# Nanobody mutations against a Bathyarchaeota Gfo/Idh/MocA family oxidoreductase

The target is a Gfo/Idh/MocA family oxidoreductase from Candidatus Bathyarchaeota archaeon, possibly a single domain of it.

Target sequence: MNTYRGVIIGCGPRAHDHAVAYRNCKQAEFVTVADIDEGRARNFSEKYGVRYYLNAEEMVEQEKPDIVTIATKEEPRCQLTIMAARYGVMAIVAEKPMASNISEARRMVKV

Starting nanobody (numbered sequentially along the chain): QVQLQESGGGLVQAGGSLKLSCTASGLTSSNAALGWFRQIARKKREFVASISISDGSTNYLDSVKGRFIISRDDAKNTLYLQMNSLKPEDTAVYYCAAILMDDTGHYYIYLPYWGQGTQVTVSS

Predicted complex (target, then binder):
Amino acid sequence: MNTYRGVIIGCGPRAHDHAVAYRNCKQAEFVTVADIDEGRARNFSEKYGVRYYLNAEEMVEQEKPDIVTIATKEEPRCQLTIMAARYGVMAIVAEKPMASNISEARRMVKV
Amino acid sequence: QVQLQESGGGLVQAGGSLKLSCTASGLTSSNAALGWFRQIARKKREFVASISISDGSTNYLDSVKGRFIISRDDAKNTLYLQMNSLKPEDTAVYYCAAILMDDTGHYYIYLPYWGQGTQVTVSS
């Protein structure tokens, strides 16, 4: 059975919903998490038994995941989505709201 | 499954022109952005141009506006980048990209697809 490898960026309260969704999915697992706040990252890491990073781009570069889940507050979501797309991941899952229309989503390919 | 194949790269003199092509297969009509990125040696990939499948709107990197023209032929499933007035600074590997977006109601899912790249070299 092929298992897709996911990572979670943002270890706040909403991230737990994503972690539970991964654990209920036979086809995917999450392997690492990242948060700029080490306390949140470490606590999340301990709860789910995964390694953590303090830099999201470093995590994506090193882990080469299939799926990037962005569970941060709204402000960094667009930039993180663009970063993940550059690394050629299969899918990016982002919390809403991010952009209010399709034009904002298209701008996400800009640097 | 979306697959992208670039062609049309090569060596060209400064001031010259080149037209890149990207053949897409497996691309369904939906909310998507098609575009070109480039990677200049030892730098991060940078956005060059995009075109929306839904309404045909375009966006360009400021430094290429007026020189590069992105276009699409729906019948051939082909994306083009016409590059005019080329400068040595435009030397890079050019990548075709398709970013599909699906709105699940609670989340956006973005599905990026990349070609393997084509080299463009602009000599002085």

All structures and mutation effects come from computation, and none was measured experimentally.

## 1. H106R

H106R, in CDR3, is expected to make little difference to the starting design and is not kept. Neither version settles reliably on the target, so there are no contacts to interpret.

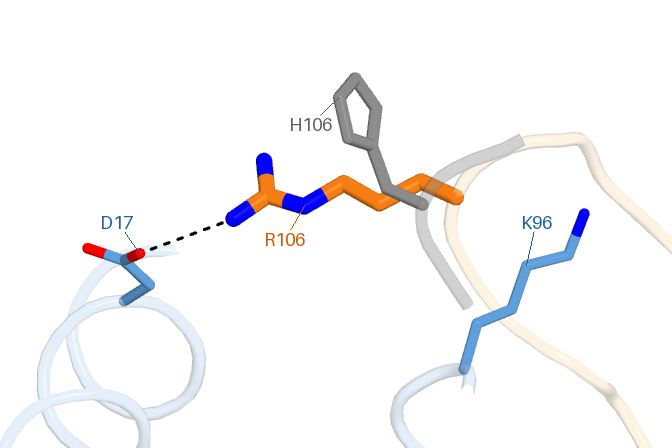
H106R near target Asp17 and Lys96, with the old side chain in gray, the new one in orange and target residues in blue. Dashes in these pictures mark polar contacts in a single prediction; the text counts only contacts that most of the models share.

## 2. P112F

P112F, also in CDR3, is expected to help greatly and gives the best design so far. A well-defined complex now appears, in which binder Phe112 lies against target Ala85, Met90 and Ile92 and forms a main-chain hydrogen bond with Met90. The ring probably anchors the loop in this hydrophobic patch between helix and strand. Removing proline also frees a backbone NH, which may favor strand-like pairing.

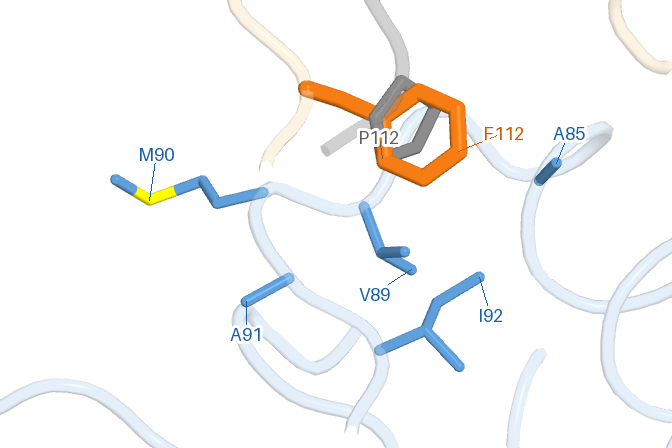
P112F with target Ala85, Met90 and Ile92.

## 3. F112V

F112V is expected to hurt severely, and Phe112 stays. The binding mode becomes uncertain again. Valine also has a backbone NH, so the benefit of phenylalanine probably goes beyond removing proline and depends on a side chain large enough to cover the patch.

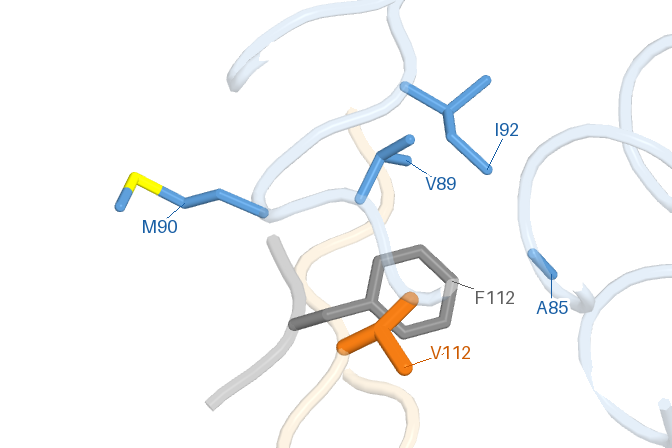
F112V with target Ala85, Met90 and Ile92.

## 4. N59K + I109V + Y110A

N59K + I109V + Y110A is expected to hurt and is dropped. In CDR3, Ala110 keeps the backbone hydrogen bond to target Ile92 but gives up the tyrosine's packing with target Thr81, Ile92 and Met98, while Val109 rests against target Val93. In CDR2, Lys59 brings a positive charge near target Arg106. Framework Arg45 also loses a hydrogen bond to target Arg86. Repulsion and lost contacts may both contribute, but they cannot be separated.

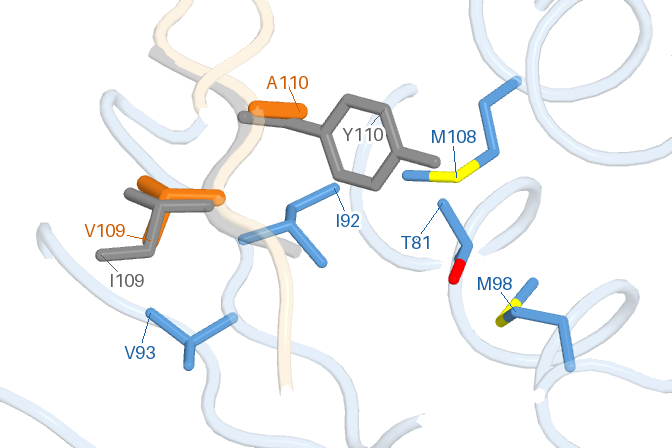
Y110A + I109V with target Thr81, Ile92, Val93 and Met98.

## 5. H106R + Y108V + Y110L

The combination H106R + Y108V + Y110L is expected to help and becomes the best design so far. Binder His106 only grazed target Glu95 and Lys96, whereas Arg106 forms a salt bridge with Asp17 on a target helix and a main-chain hydrogen bond with Lys96, despite the nearby positive charge of target Arg14.

Binder Val108 and Leu110 retain their backbone bonds to target Ala94 and Ile92 but shed much of the tyrosines' packing, and binder Asp103 gains contact with target Lys96. The arginine, neutral in design 1, may be useful now that the loop is anchored, although it shares the result with two other mutations.

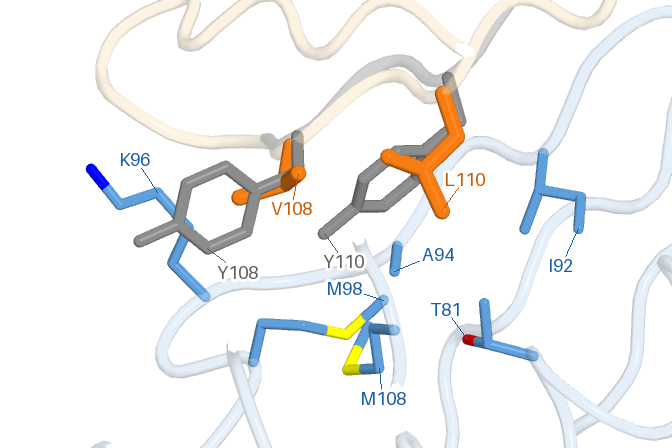
Y110L + Y108V with target Thr81, Ile92, Ala94, Lys96 and Met98.

## 6. Y107E + I109T + F112M

Y107E + I109T + F112M is expected to hurt, so design 5 stands. Binder Glu107 still reaches target Val93 but loses the ring's contacts with His18 and Glu95, and Thr109 only brushes the target strand where isoleucine pressed against Val93. Binder Met112 keeps target Ala85 and Met90 but trades Ile92 for Val89. Together these CDR3 mutations probably weaken hydrophobic coverage of the strand.

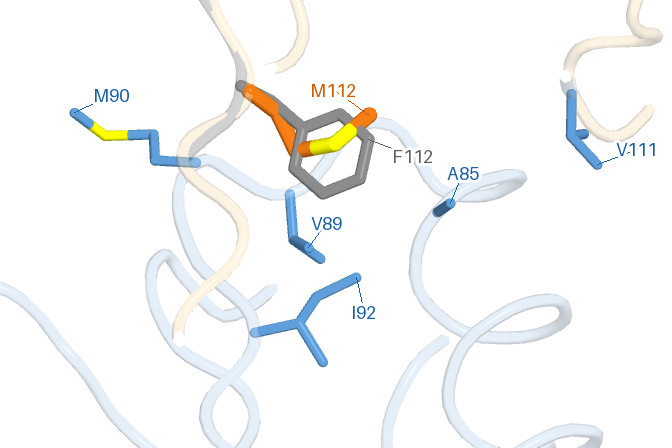
F112M with target Ala85, Val89, Met90 and Ile92.

## 7. G105A

Little change is expected from G105A, and CDR3 keeps its glycine. The backbone hydrogen bond from binder position 105 to target Lys96 disappears, as does the packing of binder Asp103 there, but the backbone of binder Thr104 bonds to the lysine instead. This exchange may explain the neutral result.

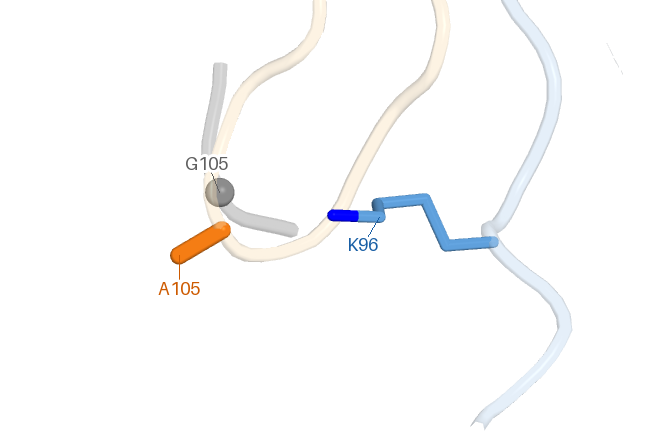
G105A with target Lys96.

## 8. S50N

S50N, in CDR2, is expected to help and is carried forward. Binder Ser50 had no consistent contact, whereas Asn50 hydrogen-bonds to the backbone of Arg107 and Met108 in a helix near the target's C-terminus. The longer amide side chain probably reaches polar groups that serine cannot.

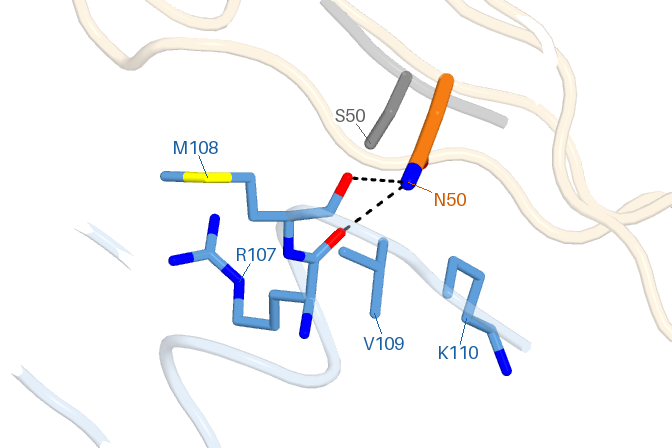
S50N with target Arg107, Met108, Val109 and Lys110.

## 9. N50L + Y107F + L111Y

N50L + Y107F + L111Y is expected to hurt and is discarded. Binder Leu50 cannot make the asparagine's side-chain hydrogen bonds and only skims the target. In CDR3, Phe107 preserves the contacts with target His18, Val93 and Glu95, and Tyr111 stays as loosely placed by target Met90 and Ala91 as leucine was. Position 50 is the likeliest cause, consistent with design 8, though it is not isolated here.

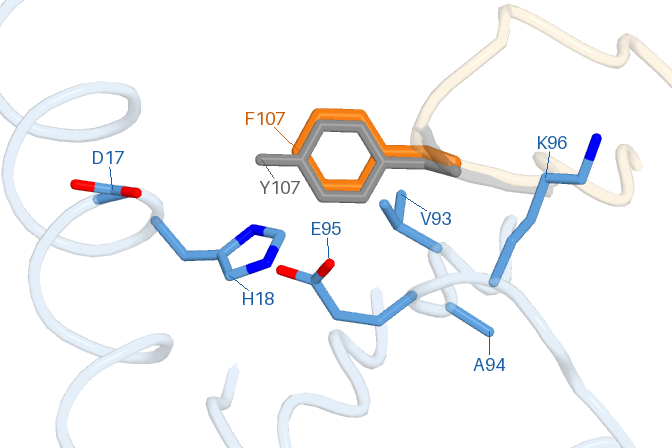
Y107F with target His18, Val93 and Glu95.

## 10. S52K + M101E + D103S

Together, S52K + M101E + D103S are expected to help, giving a new best design so far. In CDR3, Glu101 keeps the methionine's contact with target Val111 and adds a salt bridge to target Arg106, while Ser103 gives up a salt bridge to target Lys96. In CDR2, position 52 shifts its packing from target Lys110 to Val111, though its new charge remains near Lys110. Binder Tyr107 loses contact with target Val93. The new ion pair plausibly contributes, but the mixed contact changes do not fully explain the gain.

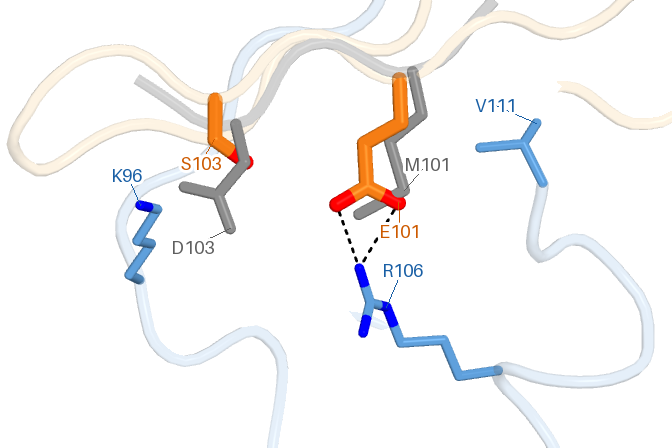
M101E + D103S with target Lys96, Arg106 and Val111.

## 11. V108Y

Restoring tyrosine with V108Y is expected to be about neutral, so binder Val108 stays. The backbone bond to target Ala94 persists, while the side chain meets target Met98 instead of Lys96. Binder Asn50, Ser103 and Tyr107 gain contacts, but binder Glu101 leaves target Val111 and binder Arg106 loses bonds to target Glu95 and Lys96. These changes appear to cancel.

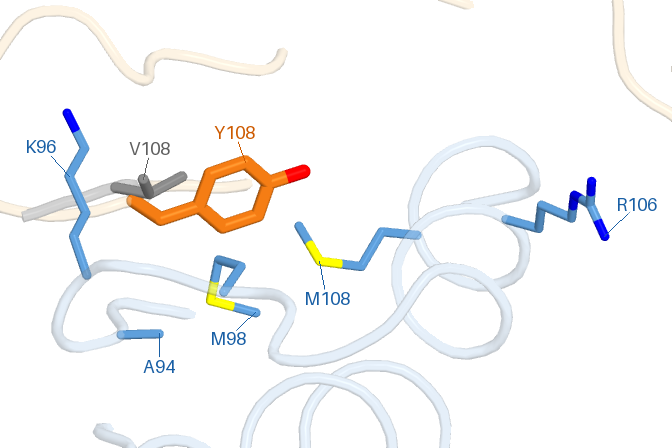
V108Y with target Ala94, Lys96 and Met98.

## 12. E101F + R106H + V108W

E101F + R106H + V108W is expected to hurt and is not adopted. Binder Trp108 packs broadly, reaching target Thr81, Ile92, Ala94, Lys96 and Met98, and binder Ser103 gains a hydrogen bond to Lys96. However, binder Phe101 loses the salt bridge to target Arg106, and binder His106 loses those to target Asp17 and Glu95. The added packing apparently does not make up for the missing charge pairs.

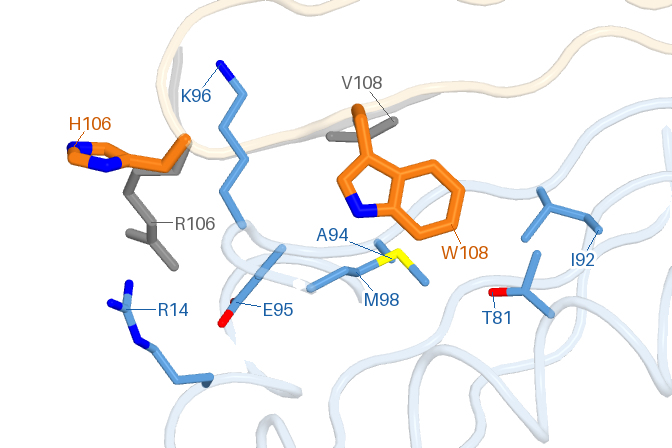
V108W + R106H with target Thr81, Ile92, Ala94, Glu95, Lys96 and Met98.

## 13. A32Y + I109L + L110M

Design 10 remains the best design so far, because A32Y + I109L + L110M is expected to hurt. In CDR1, Tyr32 loses alanine's light contact with target Val111. In CDR3, Met110 adds packing with target Thr81 and Val109, but Leu109 sits more loosely on target Val93 than isoleucine did. Beta-branched isoleucine may suit an extended backbone better, although the loss cannot be assigned to one mutation.

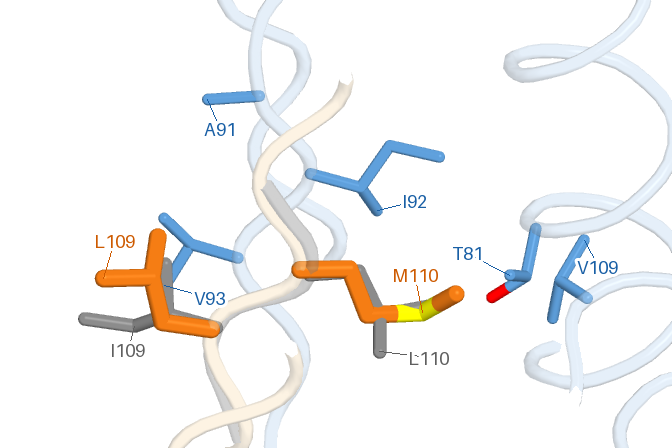
L110M + I109L with target Thr81, Ile92, Val93 and Val109.

## 14. I99V + I109Y + F112L

I99V + I109Y + F112L, all in CDR3, is expected to hurt and is set aside. Binder Val99 meets target Val109, Tyr109 still contacts target Val93, and Leu112 keeps the phenylalanine's partners while adding target Ala91. Binder Glu101 loses its contact with target Val111, but otherwise the contacts offer little explanation.

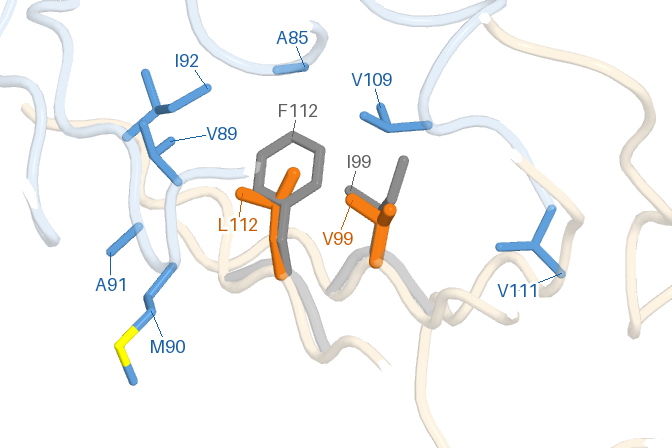
F112L + I99V with target Ala85, Met90, Ala91, Ile92 and Val109.

## 15. N31F + L100I + L111F

N31F + L100I + L111F is expected to hurt substantially and is not kept. Binder Phe111 gains packing with target Ala91, but position 31 in CDR1 and positions 100 and 101 in CDR3 all lose touch with target Val111. This suggests that the fit around the target's terminal valine matters, and that added hydrophobicity does not ensure it.

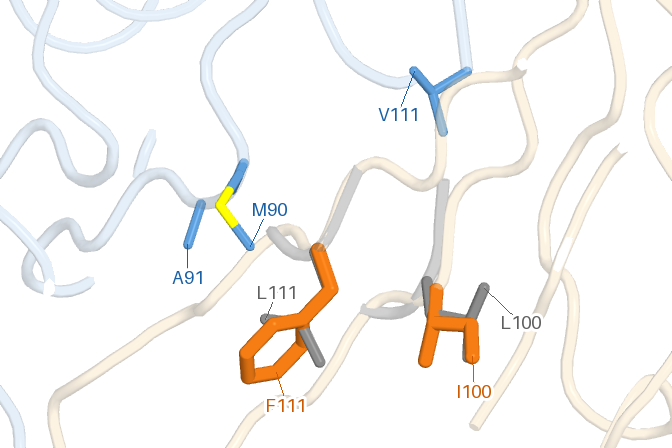
L111F + L100I with target Met90, Ala91 and Val111.

## 16. E101G + R106T + F112G

A large loss follows E101G + R106T + F112G, which is expected to hurt badly and is dropped. The mutations remove the binder's aromatic anchor and two salt-bridging side chains, and the complex can no longer be modelled reliably. Design 3 suggests that losing Phe112 could be enough by itself.

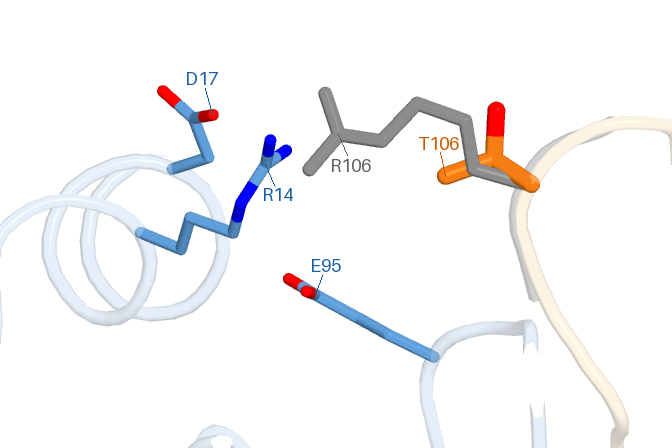
R106T with target Arg14, Asp17 and Glu95.

## 17. R106Q

R106Q is expected to hurt, and the binder keeps its arginine. Glutamine preserves the main-chain bond to target Lys96 and avoids repulsion from target Arg14, but forms no salt bridge with target Asp17 or Glu95. As a single mutation, it indicates that attraction to these acids probably outweighs the repulsion.

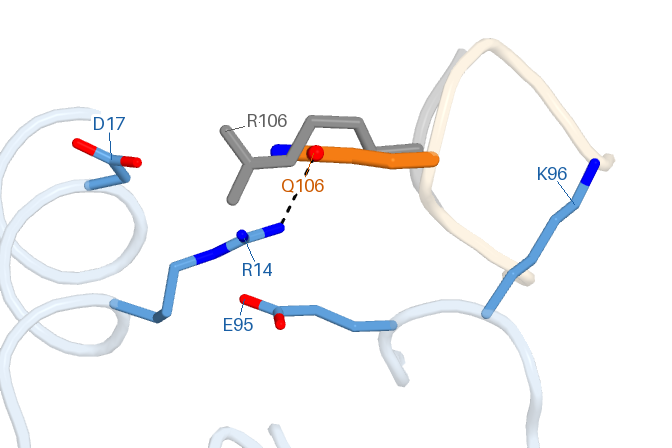
R106Q with target Arg14, Asp17, Glu95 and Lys96.

## What the predictions favor

Design 10 is the best overall. It carries S50N + S52K + M101E + D103S + H106R + Y108V + Y110L + P112F and is predicted to bind far better than the start, with a well-defined interface.

Final sequence: QVQLQESGGGLVQAGGSLKLSCTASGLTSSNAALGWFRQIARKKREFVANIKISDGSTNYLDSVKGRFIISRDDAKNTLYLQMNSLKPEDTAVYYCAAILEDSTGRYVILLFYWGQGTQVTVSS

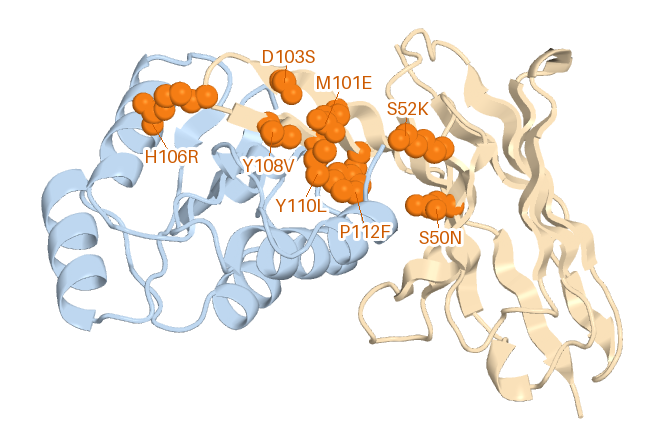
The final complex, with the target in pale blue, the binder in pale orange and side chains that differ from the start as orange spheres.

The predictions favor a CDR3 that runs along the target strand, with binder residues 106, 108, 110 and 112 pairing backbone to backbone with target Lys96, Ala94, Ile92 and Met90. One end needs a large hydrophobic anchor, best supplied by binder Phe112 against target Ala85, Met90 and Ile92. The other favors a long positive side chain, binder Arg106, reaching target Asp17 and Glu95. Between them, the binder's aromatic Tyr107 covers target His18 and Glu95, Ile109 covers target Val93, and position 108 accepts valine or tyrosine.

Near the target's C-terminus, binder Asn31, Ala33, Lys52 and Glu101 surround target Val111, and the acid at 101 pairs with target Arg106. Asparagine is favored over serine at binder position 50, although its hydrogen bonds are not a steady feature of the final model. The framework also contributes: Lys44 forms a salt bridge with target Glu57, and Arg45 and Trp114 hydrogen-bond around target residues 86 to 89.

The clearest things to avoid are proline or a small side chain at binder position 112 and loss of the positive charge at 106. Replacing binder Ile109 and putting bulky rings at binder positions 31 or 32 also look unfavorable, but that evidence comes only from combined mutations.